The target is a DUF1934 domain-containing protein from Bacillota, possibly a single domain of it.

Target sequence: MTDVRDNIILYITGLHSTGADNDSVEMIHAGRYFSKNGRHYIKYQESLDDGVVTDNMIKISPGEVEIVRKGPVTTSMLFTIGEKNISYYDTPFGSLMMGIDTSDLCITESESEILVDISYAIEMNGSCATQSHVVIKVIDDEKD

The site lies mostly on beta strands, with a few loop residues, and mixes charged, aromatic and aliphatic side chains. The binder is an antibody Fv.

Starting design: VH: QVQLVQSGAEVKKPGSSVKVSCKASGYTSTDDYMNWVRQAPGQGLEWMGRVILDYGVTDYAEKFKKRVTITADKSTSTAYMELSSLRSEDTAVYYCARSTEDRLSFRYWGQGTLVTVSS VL: EIVLTQSPDFQSVTPKEKVTITCSANSADAYIYWYQQKPDQSPKLWVHGASSAESGVPSRFSGSGSGTDFTLTINSLEAEDAATYYCHHSSFFKATFGGGTKVEIK

In silico complex, binder last:
Amino acid sequence: MTDVRDNIILYITGLHSTGADNDSVEMIHAGRYFSKNGRHYIKYQESLDDGVVTDNMIKISPGEVEIVRKGPVTTSMLFTIGEKNISYYDTPFGSLMMGIDTSDLCITESESEILVDISYAIEMNGSCATQSHVVIKVIDDEKD
Amino acid sequence: QVQLVQSGAEVKKPGSSVKVSCKASGYTSTDDYMNWVRQAPGQGLEWMGRVILDYGVTDYAEKFKKRVTITADKSTSTAYMELSSLRSEDTAVYYCARSTEDRLSFRYWGQGTLVTVSS
Amino acid sequence: EIVLTQSPDFQSVTPKEKVTITCSANSADAYIYWYQQKPDQSPKLWVHGASSAESGVPSRFSGSGSGTDFTLTINSLEAEDAATYYCHHSSFFKATFGGGTKVEIK
Repeated sequence: MTDVRDNIILYITGLHSTGADNDSVEMIHAGRYFSKNGRHYIKYQESLDDGVVTDNMIKISPGEVEIVRKGPVTTSMLFTIGEKNISYYDTPFGSLMMGIDTSDLCITESESEILVDISYAIEMNGSCATQSHVVIKVIDDEKD
Repeated sequence: QVQLVQSGAEVKKPGSSVKVSCKASGYTSTDDYMNWVRQAPGQGLEWMGRVILDYGVTDYAEKFKKRVTITADKSTSTAYMELSSLRSEDTAVYYCARSTEDRLSFRYWGQGTLVTVSS
Repeated sequence: EIVLTQSPDFQSVTPKEKVTITCSANSADAYIYWYQQKPDQSPKLWVHGASSAESGVPSRFSGSGSGTDFTLTINSLEAEDAATYYCHHSSFFKATFGGGTKVEIK
């Protein structure tokens, strides 16, 4: 299983770019990794405060990152360098529009680590774009 | 249109192993999951595990983790489920069922394979 | 691990009457699929999500619920609806089924 790793550690940190505040929350997850044709797949579960568990998939390929979250509504955040991606989601209350404008996307890979650094603007239903910065670090915990 | 065709019924003795095949035909996509589900006579459905056909990556239910091996041969679009150390309570119909990364529901099912374990 | 508890195990219902089947998850935000299985047949995907039915499923079938509690409803039972119904949760890692609810015509 050269392209599969069962015990990876995933660090996700979001940063606001809107002020002097350096507040960021680092989330740590255990997960599984597999790859094919130059695309990396990371799947993990996230436990939230009220016992809610979400299923997540991160797909990483050259110039593109996608984060899929399964829940009552399945959402997909697609980051493509230099592009604005617009998605519509049907909800019981109407169509939700999400726009993601990726200004910078850097992917660094080694034998034991994948580091993704994304700068983007996000908008919801035509709201003002919110600047955001996310760092994703995937570490191979199977150094035996 | 996807069809799943399973291997035929088997009669096995306790302590032996059984290997059931499931061949997918028709339109297939990459990143498909082949799930295995069993149903003992008069009982409910019980998920055993799955394989991602293109990668050979498996997930197992804890109950079966030490006795089941699920494999795939992507060149023939065939998944296999092998259950070892058979007991009489393993007598069941074994189904394969297909799901995808984007739709985790089991839309396509095989016809089922009856495995009877008797001494 | 997600555990799905279906209720009731069995219903005998007069034709044209309403059938209600519940499925409770031990974790909030579970996504539920419903399957219909007739004797000696493979299960069929019937209702997916809280409200979406598969193509070809009669309009008398509906799903509802959120969080931990989900319901499959048959508004006016027909003879062909006699079957066993299963709820199902599937994640990127694991899947599980409820214990099933057998519905018979009285």

Numbering is sequential along each chain. Binder residues are labelled heavy or light, and all others belong to the target. Every structure and outcome here is computed, and nothing is measured in a lab. Each design is made from, and compared with, the best so far, called the reference.

## Design 1: light S27Q

In the light S27Q variant, the binder's predicted hold on the target is stronger. In CDR-L1, serine only grazes target Gly51 and Val53, whereas glutamine rests against Val53, so its longer reach probably helps. Heavy Tyr55 also gains contact with target Thr2. This design becomes the reference.

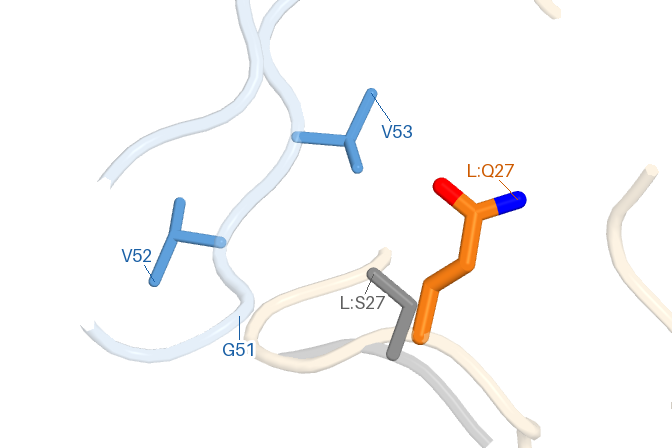
Light S27Q, with the old side chain gray, the new one orange, and target Gly51, Val52 and Val53 blue. The close-ups each come from a single predicted structure, whose polar contacts are dashed; a bond that most other predictions lack is treated as absent in the text.

## Design 2: heavy Y55F

Note: heavy Y55F is expected to strengthen the complex. This CDR-H2 ring keeps its packing against target Phe34, Lys36 and Tyr41. It loses its hydrogen bond to Tyr41, and its packing against Thr2 gives way to a backbone hydrogen bond. The aromatic patch seems to need the ring more than the hydroxyl. The mutation is kept.

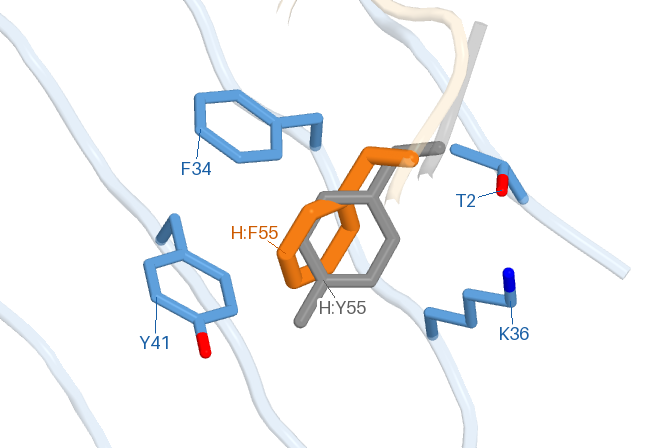
Heavy Y55F with target Thr2, Phe34, Lys36 and Tyr41.

## Design 3: light F92W

After light F92W, the binder is predicted to hold the target more loosely than the reference does. In CDR-L3, phenylalanine lies against target Lys43, Asp55, Asn56, Met57 and Lys70. Tryptophan adds Val68 and a backbone hydrogen bond to Asp55, but stops packing against Lys43. Backbone hydrogen bonds from heavy Phe55 to target Thr2 and heavy Asp102 to target Lys70 also go, suggesting that the larger ring shifts the binder. The reference stays.

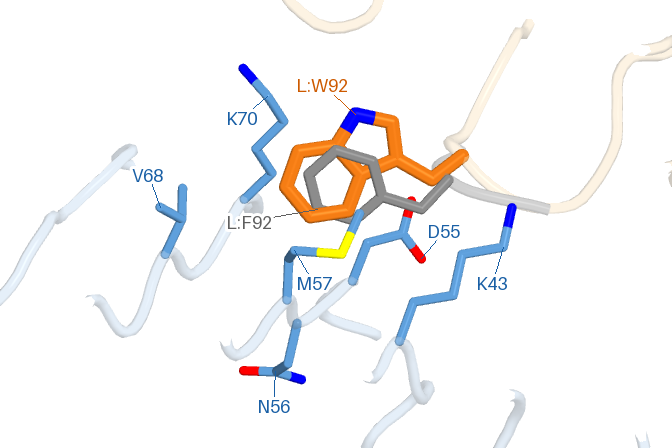
Light F92W with target Lys43, Asp55, Met57 and Val68.

## Design 4: light Y31F and F92W

If light Y31F and F92W were made, binding would be expected to suffer. Removing the CDR-L1 hydroxyl costs a hydrogen bond to target Asp55, though the ring still meets Lys70 and Gly71. Light Trp92 again trades packing against Lys43 for Val68. Since F92W is unfavorable alone, the effect of Y31F is unclear. Neither is kept.

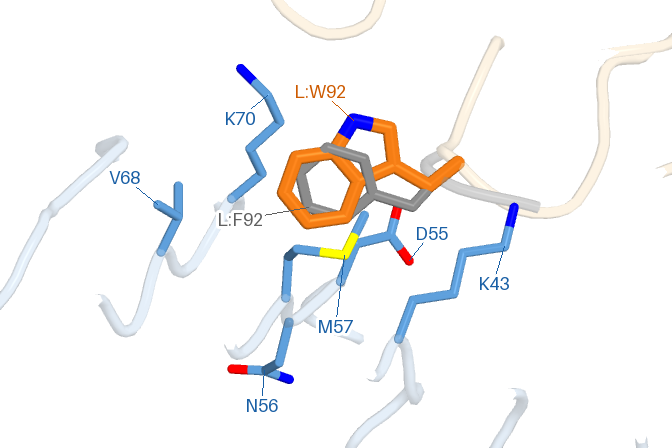
Light F92W with target Lys43, Asp55, Val68 and Lys70.

## Design 5: heavy D59Y

Summary for heavy D59Y: a large predicted setback. The CDR-H2 aspartate forms salt bridges with target Arg32 and Lys43. The tyrosine variant cannot be placed reliably, so its contacts are unknown. Replacing a small acid with a bulky neutral ring beside these positive charges is a plausible cause. The mutation is dropped.

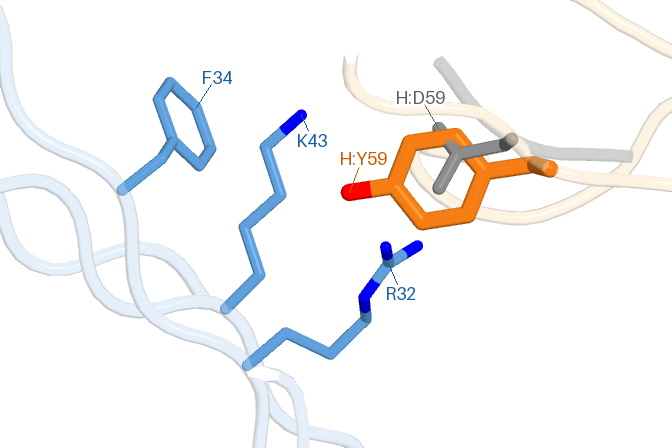
Heavy D59Y with target Arg32, Phe34 and Lys43.

## Design 6: heavy F55P and D59S

In the variant with heavy F55P and D59S, the modelled hold on the target is far weaker. Proline touches target Val4 and Phe34 but gives up Lys36, Tyr41 and the hydrogen bond to Thr2. Serine replaces the salt bridges with a hydrogen bond to Arg32. New bonds from heavy Thr30 and heavy Asp31 to target Lys36 do not compensate. The lost ring, the lost charge or both could be responsible, and the reference stands.

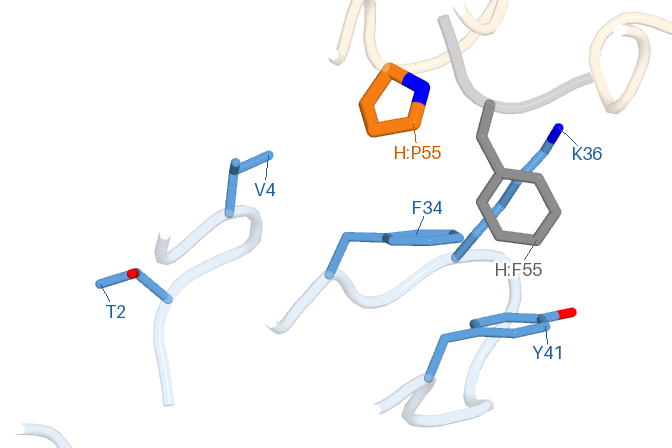
Heavy F55P with target Val4, Phe34, Lys36 and Tyr41.

## Design 7: heavy E101I and light Y31E

Note: heavy E101I with light Y31E is expected to strengthen the complex. In CDR-H3, a glutamate with no consistent partner becomes an isoleucine lying against target Tyr41, a reasonable match for an aromatic surface. Light Glu31 only brushes Lys70, giving up the tyrosine's packing and its hydrogen bond to Asp55. Elsewhere, heavy Asp102 gains a salt bridge to target Lys59, and light Phe92 a backbone hydrogen bond to Asp55. Neither mutation can be credited alone, and both enter the reference.

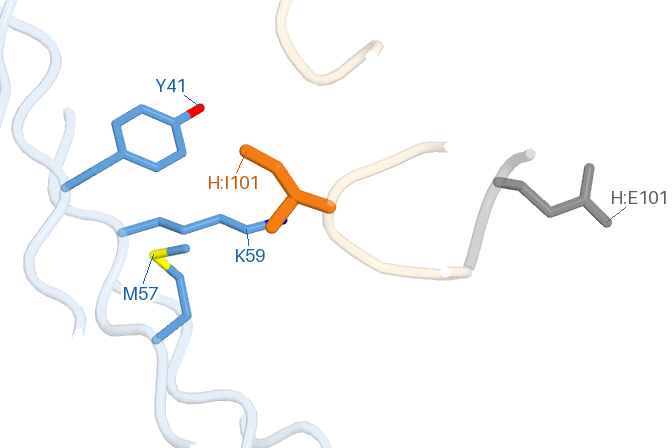
Heavy E101I with target Tyr41, Met57 and Lys59, the old binder laid onto the new pose.

## Design 8: heavy D31E and light D29N

After heavy D31E and light D29N, the binder is predicted to hold on about as tightly as the reference. In CDR-H1, glutamate keeps the hydrogen bond to target Tyr41 and the salt bridge to Lys59, adding a bridge to Arg39 and packing against Tyr41. In CDR-L1, light residue 29 moves from target Pro72 to Gly71. The added contacts bring no evident gain, and neither mutation is kept.

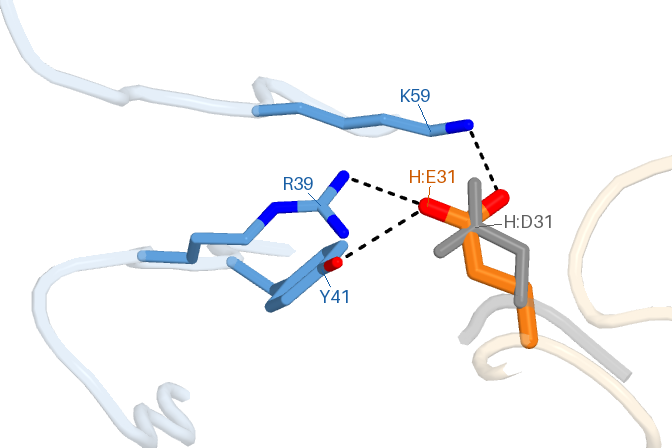
Heavy D31E with target Arg39, Tyr41 and Lys59.

## Design 9: light F92W

If light F92W were made in the current reference, predicted binding would be compromised. Phenylalanine now already reaches target Val68 and has the backbone hydrogen bond to Asp55. Tryptophan therefore finds no new partner and still loses packing against Lys43. Heavy Asp54 and heavy Phe55 also lose their backbone hydrogen bonds to the target. Phenylalanine stays.

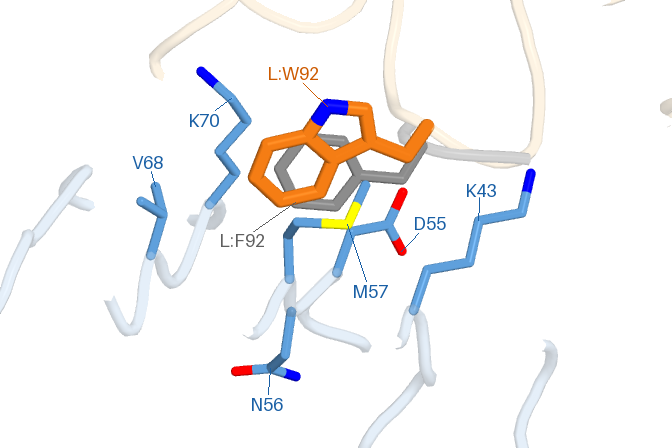
Light F92W with target Lys43, Asn56, Met57 and Val68.

## Design 10: light D29N

Summary for light D29N: a neutral change in the prediction. Asparagine keeps the contact with target Pro72 and adds Gly71. These loop residues are uncharged, which may explain why an acid and a similarly sized amide serve equally well. The reference is unchanged.

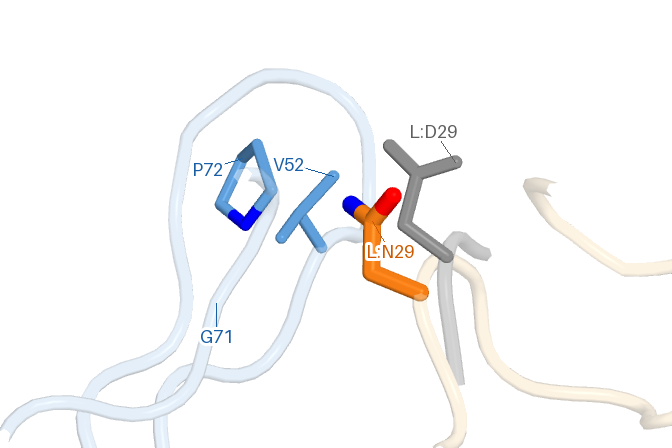
Light D29N with target Val52, Gly71 and Pro72.

## Design 11: heavy V57L

In the heavy V57L variant, the computed hold on the target is weaker. The CDR-H2 valine touches target Phe34, while leucine also reaches Val4 and Arg32. However, neighboring heavy Asp54 and heavy Phe55 lose their backbone hydrogen bonds to Lys36 and Thr2, and light Gln27 leaves Val53. The extra bulk may unseat the loop. Valine is retained.

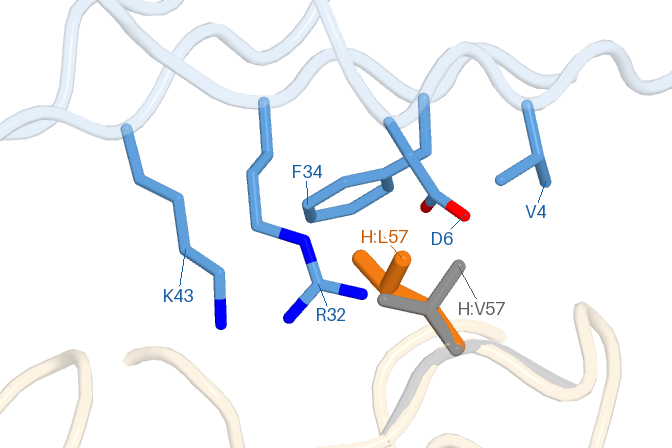
Heavy V57L with target Val4, Arg32 and Phe34, the old binder laid onto the new pose.

## Design 12: heavy T30D

Note: heavy T30D is expected to leave the complex about as stable as before. The CDR-H1 threonine hardly meets target Arg39. Aspartate forms a salt bridge with it, and heavy Asp31 gains one too. The cost of stripping water from these charges may cancel their attraction. The mutation is not carried forward.

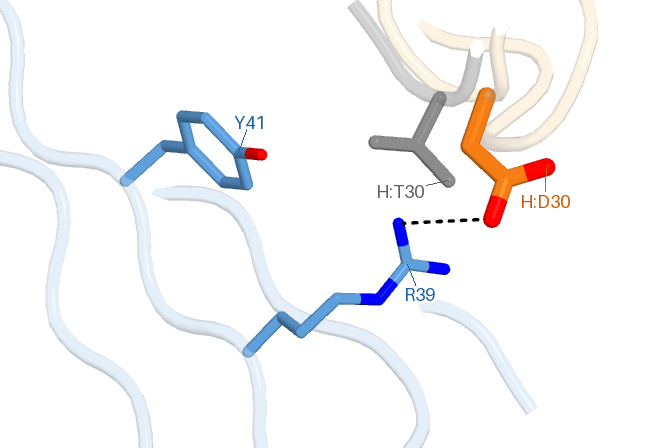
Heavy T30D with target Arg39 and Tyr41.

## Design 13: light D29N and F92W

After light D29N and F92W, the modelled binder holds on more loosely than the reference. Light Asn29 leaves target Pro72 for Gly71 and hydrogen bonds to the Val53 backbone. Light Trp92 loses packing against Lys43 and the backbone hydrogen bond to Asp55. The single mutants point to tryptophan as the likely cause. Both mutations are dropped.

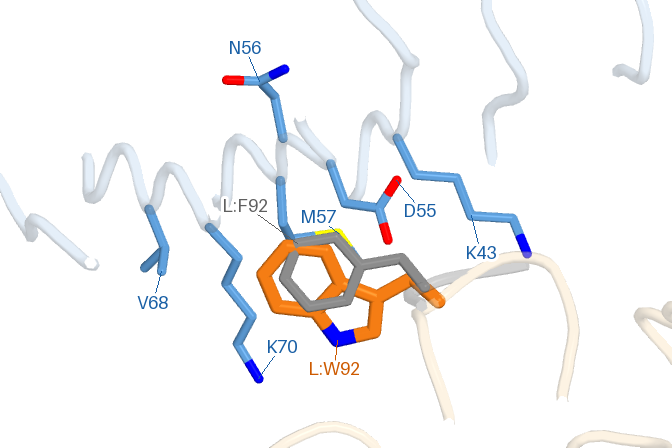
Light F92W with target Lys43, Asp55, Met57 and Lys70.

## Design 14: heavy D54E

If heavy D54E were made, predicted binding would be essentially untouched. This CDR-H2 acid keeps its backbone hydrogen bond to target Lys36, while its salt bridge moves from Arg39 to Lys36. The exchange appears to be an even one, and the reference keeps aspartate.

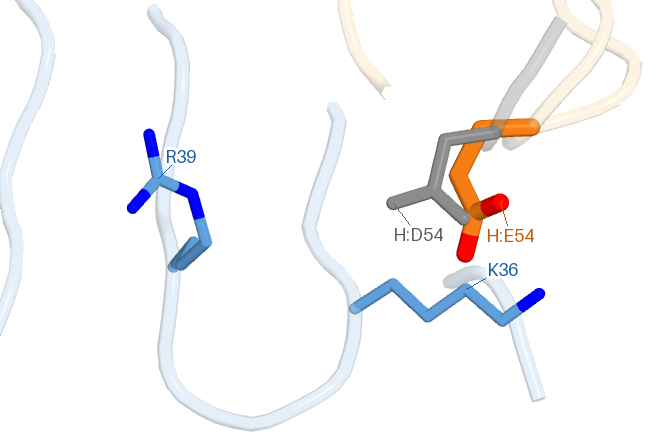
Heavy D54E with target Lys36 and Arg39.

## Design 15: heavy L104Y

Summary for heavy L104Y: a large predicted setback. Both side chains at this CDR-H3 position lie against target Lys70, so the local contact does not explain the result. Elsewhere, heavy Tyr33 gains a hydrogen bond to Lys43, but heavy Phe55 loses its bond to Thr2, light Ala28 its bond to Gly51, and light Gln27 its packing against Val53. The larger ring may tilt the Fv. Leucine stays.

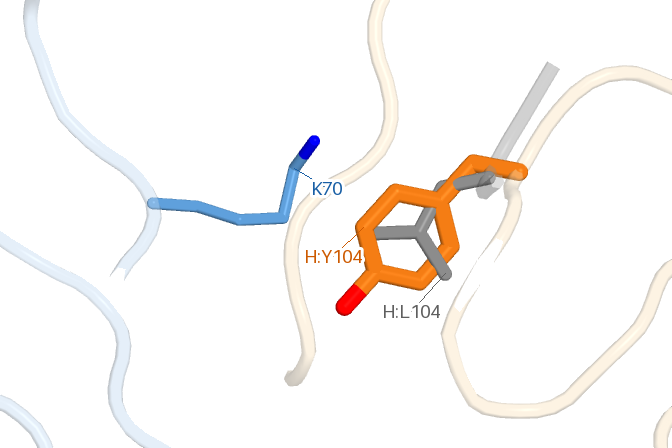
Heavy L104Y with target Lys70.

## Final design

The best is design 7, carrying heavy Y55F and E101I with light S27Q and Y31E. It is predicted to be far better than the start, and its interface is modelled with confidence.

Final sequence: VH: QVQLVQSGAEVKKPGSSVKVSCKASGYTSTDDYMNWVRQAPGQGLEWMGRVILDFGVTDYAEKFKKRVTITADKSTSTAYMELSSLRSEDTAVYYCARSTIDRLSFRYWGQGTLVTVSS VL: EIVLTQSPDFQSVTPKEKVTITCSANQADAEIYWYQQKPDQSPKLWVHGASSAESGVPSRFSGSGSGTDFTLTINSLEAEDAATYYCHHSSFFKATFGGGTKVEIK

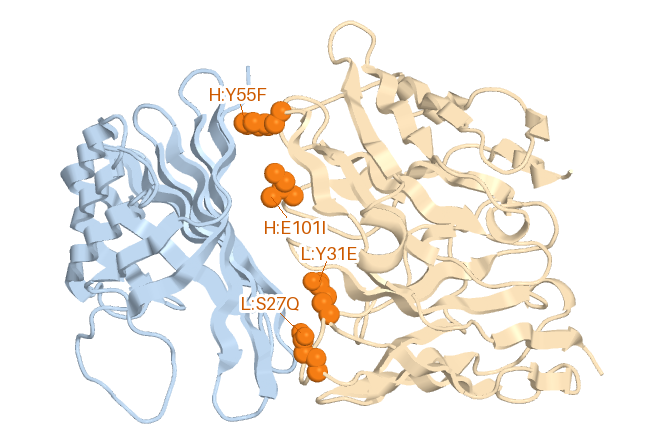
The whole final complex, with the target pale blue, the binder pale orange, and side chains that differ from the start as orange spheres.

## What this target wants

The predictions favor acids facing the target's basic residues. The clearest case is heavy Asp59, paired with target Arg32 and Lys43. Heavy Asp31 and heavy Asp102 pair with target Lys59, and heavy position 54 accepts either acid. Extra salt bridges to Arg39 bring no evident benefit.

They also favor well-fitted nonpolar side chains. Heavy Phe55 and heavy Val57 cover the patch around target Phe34, light Phe92 spans the surface from Lys43 to Lys70, and heavy Leu104 meets Lys70. Heavy Ile101 against target Tyr41 is supported only together with light Glu31. Heavy Ile52 and light Phe93 add packing but are untested. In CDR-L1, glutamine at light position 27 is preferred to serine, while light position 29 takes aspartate or asparagine.

The changes to avoid, on these predictions, are removing the acid at heavy 59 and adding bulk through light F92W, heavy V57L or heavy L104Y. Proline at heavy 55 is suspect, though never tested alone. A larger side chain can touch more of this target and still fare worse when backbone hydrogen bonds elsewhere are lost.